# Designing a nanobody against a MarR-type protein from Leucobacter

A tyrosine sits just beyond the last helix of this target, offering a binder both an aromatic face and a hydroxyl group. Elsewhere in the site, helices present several arginines, a histidine and a glutamate. The target is an HTH marR-type domain-containing protein from Leucobacter, and the binder is a 117-residue nanobody.

Target sequence: MSTSIALSVIASQAQQPVDAVLRRHGLNLRKYGALRHISASPGVSFSELARRFDITVQSMHTLVAALITADLLESAIPNPGEAAELSITEAGRSLLAQLATDIAAIDAELFGEAASPEWRALGEAVTRVTMAELYSSRD

Starting nanobody: QVQLVESGGGLVQAGGSLRLSCAASGINVRGATMAWYRQDPGKQRALVARITTGGRTKYDDSVKGRFTISRDNAKNTVHLQMNSLKPEDTAVYYCNALLLLDFADYWGQGTQVTVSS

The predicted pose of the binder on its target:
């Protein structure tokens, strides 16, 4: 059995409840990610977002249009002749806060005290590997 | 806590070369999409070169064949080798790191590149 293939299967299982929570709010991981990024970087343009996420400008425009229609983002021209700037709405901020709570509850169920010893150990290992791979070790 | 520090900018004659360096702390460059952006006065930052976590690179058309982005995981640095420099390459260059997991990006302070004719 390949550990790499097994990891992909297990990751899909853990992602299912997150996808379900996002879907209840008309979102997917890509839309959620864009919402989080715009919240952290107010005023970012469509072209810049598309480049950062390595997708086409058309795809980013479609994604952002859906979020504006849902009243989670807004687009404004700060001065005449300038490019439109994107920012998160109060509804978008409230949704992100709710999703943070929902995802934390999913994590507690999958990896917390009541989970099997194997799933708790997996959660701890994922945290350790993630910190080692993405953030500089202080040790 | 995340910090990106650019170095290697300066004044160079047209046709010359510079090597920009970006030293990261608080994150590992291995786990981020790393990029170089440029900024001209009064304009938004524009992508120059990008390298994904998997090593795939992309370049603005104006620099293809002249600039090379690379990552040194052991030194936790990212570089931009700038060859055959033109006066049009004059700008402030910024190092950028995008961490997909937390959907956030980080910026350095910028380093000036000036190419004289």
């Amino acid at each position: 059995m390949s550990t790499s293939i097994a990891l992909s299967v297990i990751a899909s299982q853990a992602q299912q409840p997150v996808d379900a929570v996002l879907r209840r709010h008309g979102l997917n991981l890509r839309k959620y990610g864009a919402l989080r990024h715009i919240s952290a970087s107010p005023g970012v343009s469509f072209s810049e977002l598309a480049r950062r996420f390595d997708i086409t400008v058309q795809s980013m425009h479609t994604l952002v249009a859906a979020l504006i229609t849902a009243d989670l983002l807004e687009s404004a021209i700060p001065n005449p002749g300038e490019a439109a700037e994107l920012s998160i709405t109060e509804a978008g901020r409230s949704l992100l806060a709710q999703l943070a709570t929902d995802i934390a509850a999913i994590d507690a169920e999958l990896f917390g005290e009541a989970a099997s010893p194997e799933w708790r150990a997996l959660g701890e290992a994922v945290t350790r590997v993630t910190m080692a791979e993405l953030y500089s070790s202080r040790d | 806590q995340v910090q990106l520090v650019e170095s290697g900018g300066g004044l160079v004659q047209a046709g010359g070369s510079l090597r920009l360096s970006c030293a990261a702390s608080g994150i590992n460059v291995r786990g981020a999409t790393m990029a170089w952006y440029r900024q001209d006065p009064g304009k938004q930052r524009a992508l120059v070169a990008r390298i994904t976590t998997g090593g795939r690179t992309k370049y603005d058309d104006s620099v293809k064949g002249r600039f090379t982005i690379s990552r040194d995981n052991a030194k936790n640095t990212v570089h931009l080798q700038m060859n055959s420099l033109k006066p049009e390459d004059t700008a402030v260059y910024y190092c950028n790191a995008l961490l997909l997991l937390d959907f956030a990006d980080y910026w350095g302070q910028g380093t000036q590149v000036t190419v004289s004719s």

All structures and outcomes here are computed, so every statement about binding is a prediction rather than a measurement. Numbering runs sequentially along each chain and follows no antibody scheme.

At the start, the binder's CDR1 lies along target residues A132 to S136, which I call the tail. Its CDR3 reaches both the tail and the helical residues Y32, G33, R36, H37 and R52. CDR2 and the framework meet target E48, R51 and D54. Each trial makes its changes on the best design so far.

## Trial 1: N28I and R50E

N28I in CDR1 and R50E in CDR2 together give a predicted gain. Binder N28 makes several hydrogen bonds to the tail. Isoleucine gives up those of the side chain, keeps the backbone bond to target L134, and extends its packing across target E133 to S136.

R50E removes a salt bridge to target D54 and puts a negative charge near target R51, though contact is slight. Broader nonpolar packing or a better charge match could explain the result, and the trial cannot separate them. Both changes carry forward.

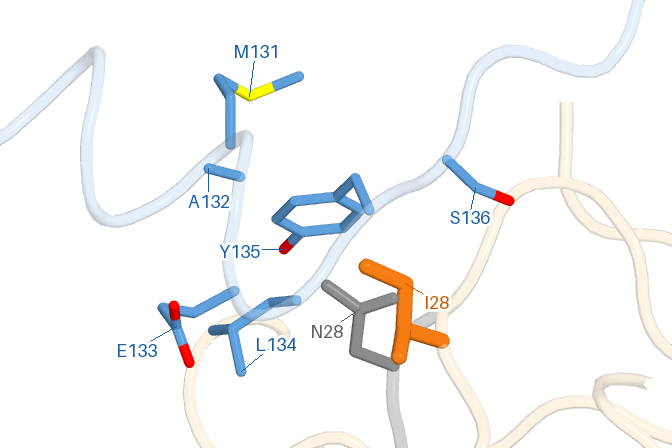
N28I beside target residues M131 to S136, with the old side chain gray, the new one orange and the target's residues blue. Throughout, dashed lines are the polar contacts of just the one model drawn; some don't hold up in repeat predictions, and the text doesn't count them.

## Trial 2: G26N and D105L

With G26N in CDR1 and D105L in CDR3, predicted affinity is much lower. No reliable bound structure emerges, so only the old contacts offer clues. Binder G26 hydrogen bonds through its backbone to target S136, while binder D105 bonds to target S41 and forms a salt bridge with target R52. Leucine can supply neither polar interaction, and asparagine may restrict a backbone that needs glycine's freedom. Neither change is kept.

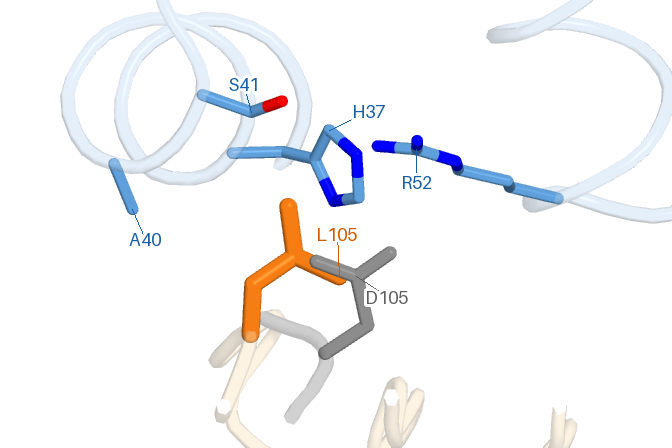
D105L with target H37, A40, S41 and R52.

## Trial 3: I28L and D102E

Pairing I28L in CDR1 with D102E in CDR3 leaves predicted affinity about level. Leucine reproduces isoleucine's contacts with the tail. Glutamate keeps the hydrogen bond to target Y135, but loses the packing against it and a backbone bond to target R36. Binder I27 and R30 pick up tail contacts, while binder L99 loses one. These conservative replacements seem tolerable as a pair, but the best design so far stands.

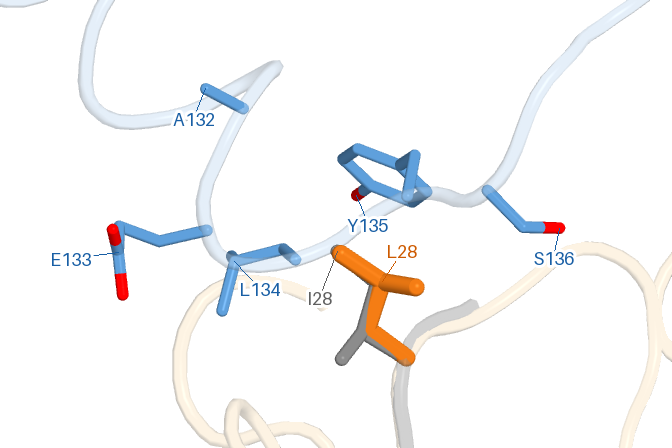
I28L alongside target residues A132 to S136.

## Trial 4: G26V and L99F

G26V in CDR1 and L99F in CDR3 bring a large predicted loss. Before the changes, binder G26 holds target S136 and binder L99 rests against target L134 and Y135. Afterward, the model cannot place the nanobody with confidence. Branched valine may distort CDR1, or the phenyl ring may fit poorly where leucine sits. Both are dropped.

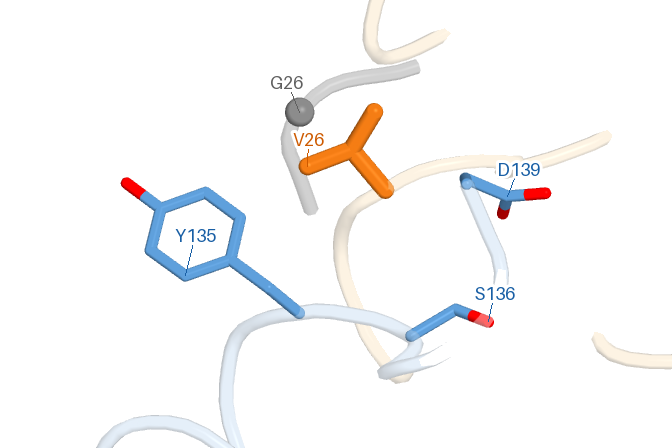
G26V near target Y135, S136 and D139.

## Trial 5: G31N and D102W

Predicted affinity falls sharply with G31N in CDR1 and D102W in CDR3. Binder G31 only grazes target E133 and L134, whereas binder D102 links target R36 and Y135 through hydrogen bonds. The variant has no dependable pose. Tryptophan replaces a small hydrogen-bond acceptor with a large ring, a plausible cause, although losing the glycine could also matter. The pair is discarded.

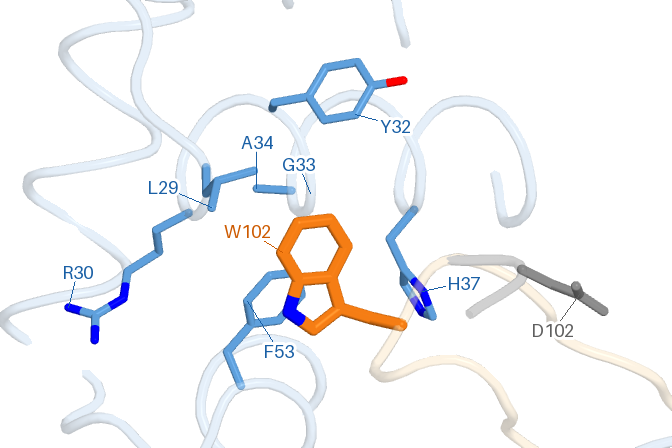
D102W, overlaid on the earlier design's pose, with target residues including Y32, G33, H37 and F53.

## Trial 6: K58R, L99W and F103E

Combining K58R in CDR2 with L99W and F103E in CDR3 produces a large predicted loss. How this variant would dock is unresolved. Binder K58 has little contact with target R51, and arginine preserves its charge, so suspicion falls on the other changes. Binder F103 lies against target Y32, G33 and R36, where the glycine's missing side chain can leave room for a ring. Glutamate would put a charge on that surface, while tryptophan at binder position 99 may crowd the tail. None is kept.

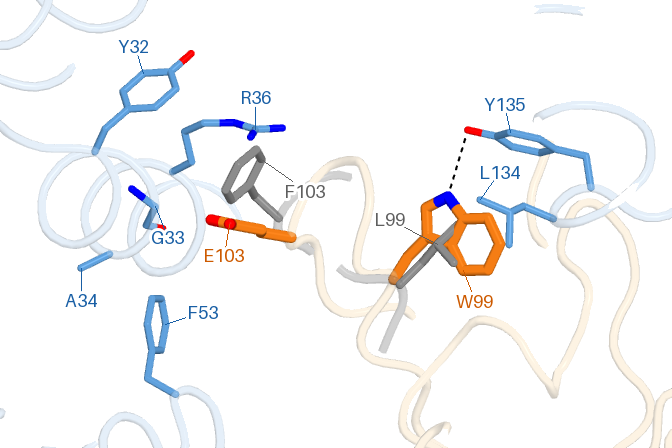
F103E and L99W among target Y32, G33, R36, L134 and Y135.

## Trial 7: I28V, R30P and E50G

For I28V and R30P in CDR1, plus E50G in CDR2, predicted affinity is far lower. No convincing complex forms in the model. Valine has less surface to offer the tail than binder I28 does. Binder R30 and E50 make only glancing contact with target E133 and R51, respectively, but both charges disappear, and proline could reshape CDR1. Any of these might contribute, and all three changes are set aside.

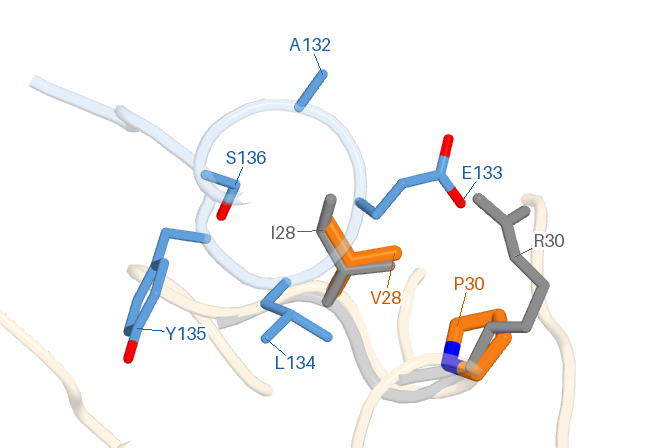
I28V and R30P, overlaid on the earlier design's pose, beside target A132 to S136.

## Trial 8: I27T, L101G and D102S

A large predicted loss follows I27T in CDR1 with L101G and D102S in CDR3. Binder I27 contributes a backbone bond to target S136, binder L101 packs against target L134, and binder D102 engages target Y135. The new pose is too uncertain to read. All three side chains shrink, which may leave too little to hold the tail. The best design so far is unchanged.

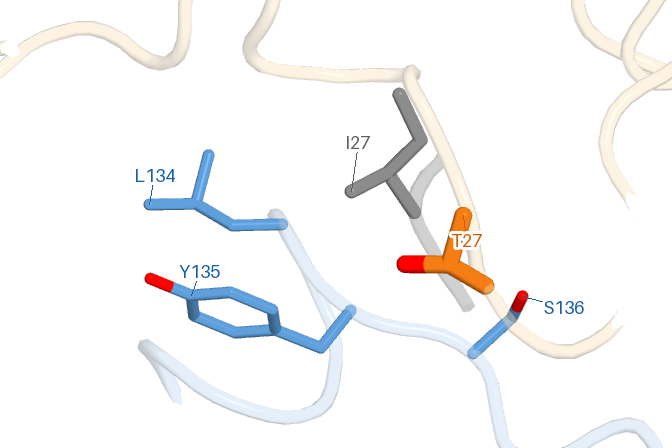
I27T, overlaid on the earlier design's pose, with target L134, Y135 and S136.

## Trial 9: G26V and A104Y

G26V in CDR1, this time with A104Y in CDR3, makes predicted affinity much lower. The binder again lacks a trustworthy placement. Binder A104 just brushes target H37 and A40, and a tyrosine may not fit there. Replacing binder G26 has now accompanied a large loss with different partners, which suggests that the glycine matters but does not prove it. Neither change survives.

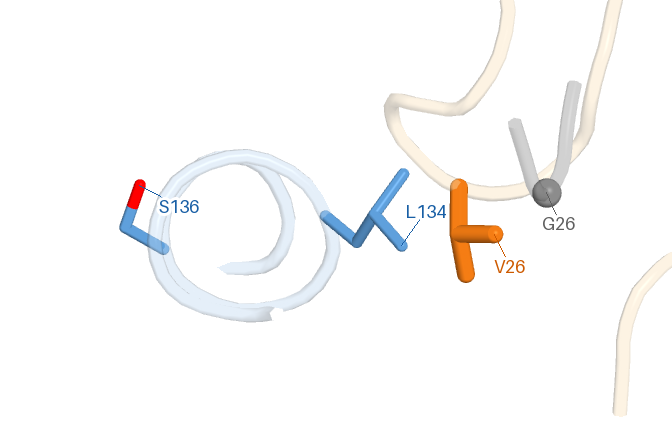
G26V next to target L134 and S136.

## Trial 10: L100P

On its own, L100P in CDR3 yields a predicted gain. The leucine has no consistent target contact and the proline only skims target R52, so direct contact explains little.

The surroundings shift, however. Binder L99 gains a backbone bond to target R52, binder N96 bonds to target R51, and binder Y37 packs against that same arginine. In exchange, binder Y37 loses its bonds to target E48 and R52, and binder D102 loses its bond to target R36. Proline restricts the backbone and may favor a loop shape that suits the arginines. It carries forward.

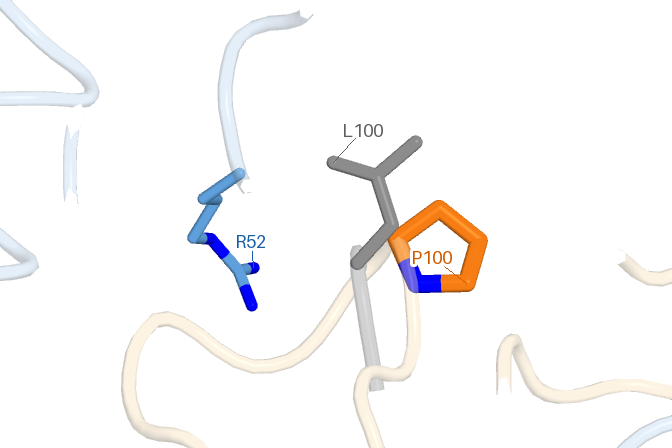
L100P near target R52.

## Trial 11: T33W, L99Q and A104W

T33W in CDR1, with L99Q and A104W in CDR3, leads to a steep predicted loss. Binder T33 lies at the edge of target R51, and binder A104 lightly meets target H37, A40, S41 and R52. Tryptophans may crowd these spots, while glutamine makes the contact of binder L99 with target L134 and Y135 more polar. Without a credible pose, these remain guesses. The changes are abandoned.

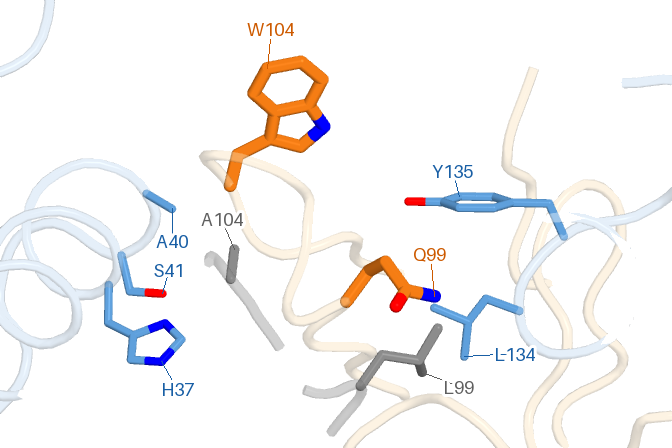
L99Q and A104W with target H37, A40, S41, L134 and Y135.

## Trial 12: D105Y

The single CDR3 change D105Y causes a large predicted loss. Binder D105 now forms salt bridges with both target R51 and R52. Tyrosine gives these up to pack against target H37 and E48 and bond to the latter's backbone. Binder G26 also loses its backbone-to-backbone bond with target S136. In this setting, the ring apparently cannot make up for removing the negative charge beside the arginines. Aspartate stays.

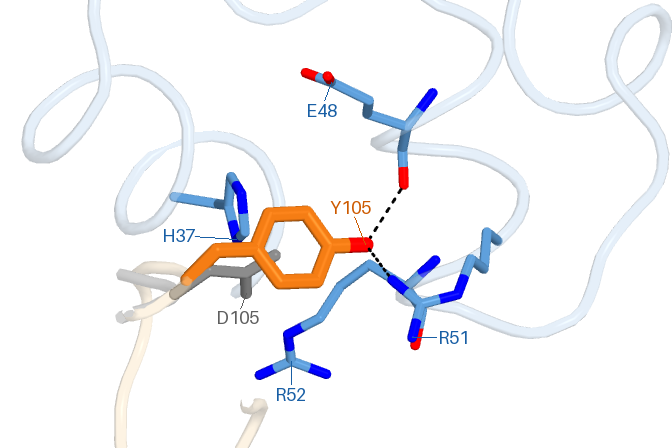
D105Y among target H37, E48, R51 and R52.

## Trial 13: T33V

T33V in CDR1 makes no appreciable difference to predicted affinity. Threonine and valine have similar shapes, and each makes only marginal contact with target R51. The hydroxyl appears to contribute little, and the change is not adopted.

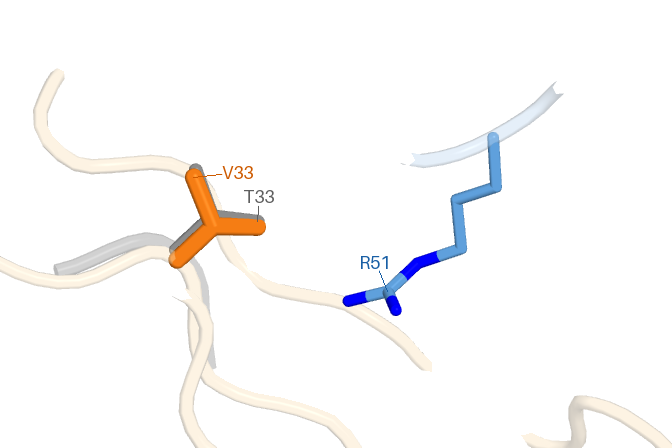
T33V beside target R51.

## Trial 14: L98D, A104K and D105Y

Predicted affinity is higher when L98D, A104K and D105Y enter CDR3 together. Binder D98 keeps leucine's packing against target R52 and adds a salt bridge to it. Binder K104 packs against target A40, which alanine hardly reached. Binder Y105 replaces aspartate's salt bridges with packing on target H37, E48, R51 and R52, and hydrogen bonds to the last three. Backbone bonds from binder D102 to target R52 and from binder F103 to target H37 are lost.

Why does the tyrosine fare differently than in trial 12? One reading is that binder D98 takes over the charge pairing, freeing position 105 to pack. The lysine may also help, since neither partner is tested alone. All three carry forward.

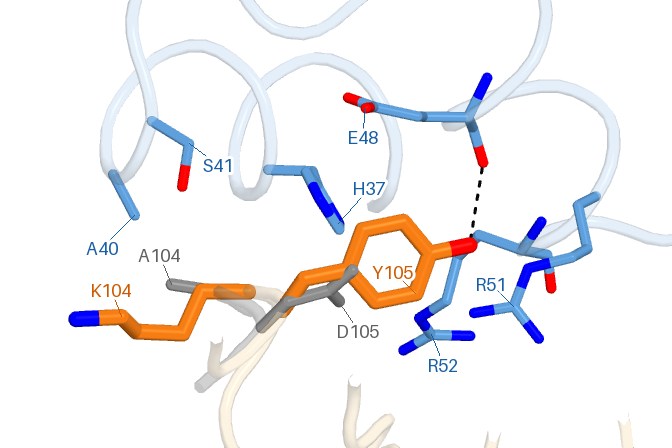
D105Y and A104K with target H37, A40, S41, E48, R51 and R52.

## Trial 15: I28F, G31H and L99K

I28F and G31H in CDR1, with L99K in CDR3, result in a large predicted loss. Binder I28 packs along target E133 to Y135, binder G31 sits at the fringe of that stretch, and binder L99 rests on target Y135. The variant finds no well-defined pose. Two added rings may overfill the space by the tail, and lysine brings charge to a nonpolar contact. None is retained.

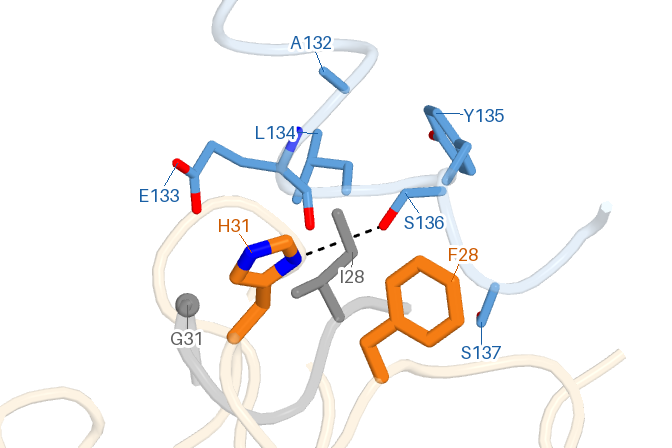
I28F and G31H along target residues A132 to S137.

## The final design

The best design overall comes from trial 14 and carries N28I, R50E, L98D, L100P, A104K and D105Y. Its predicted affinity is much higher than that of the starting nanobody, and its interface is modelled with confidence.

Final sequence: QVQLVESGGGLVQAGGSLRLSCAASGIIVRGATMAWYRQDPGKQRALVAEITTGGRTKYDDSVKGRFTISRDNAKNTVHLQMNSLKPEDTAVYYCNADLPLDFKYYWGQGTQVTVSS

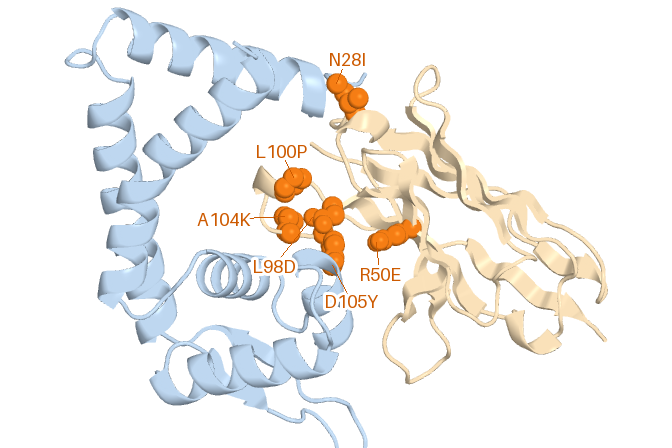
The whole final complex, with the target pale blue, the binder pale orange and side chains that differ from the start as orange spheres.

## What this target wants from a binder

At the tail, the predictions favor medium-sized aliphatic side chains against target L134 and Y135: isoleucine or leucine at binder position 28, and leucines at 99 and 101. They also favor an acidic residue at binder 102 to hydrogen bond with target Y135. Binder R30 pairs with target E133, and binder F103 supplies a ring for target Y32, G33 and R36.

Around target R51 and R52, the favored arrangement combines negative charge with packing. Binder E50 and D98 form the salt bridges, Y105 lies against both arginines, and P100 probably shapes the loop. The binder's framework adds Y37 and L47 against target R51, and R45 and W107 at target E48.

The predictions argue against replacing the aspartate at binder 105 with tyrosine unless other changes support it, most plausibly a nearby acid. They also discourage replacing binder G26 or G31, making position 99 aromatic or polar, and stripping side chains from 101 to 103. Those latter warnings are less certain, because each rests on changes made in combination.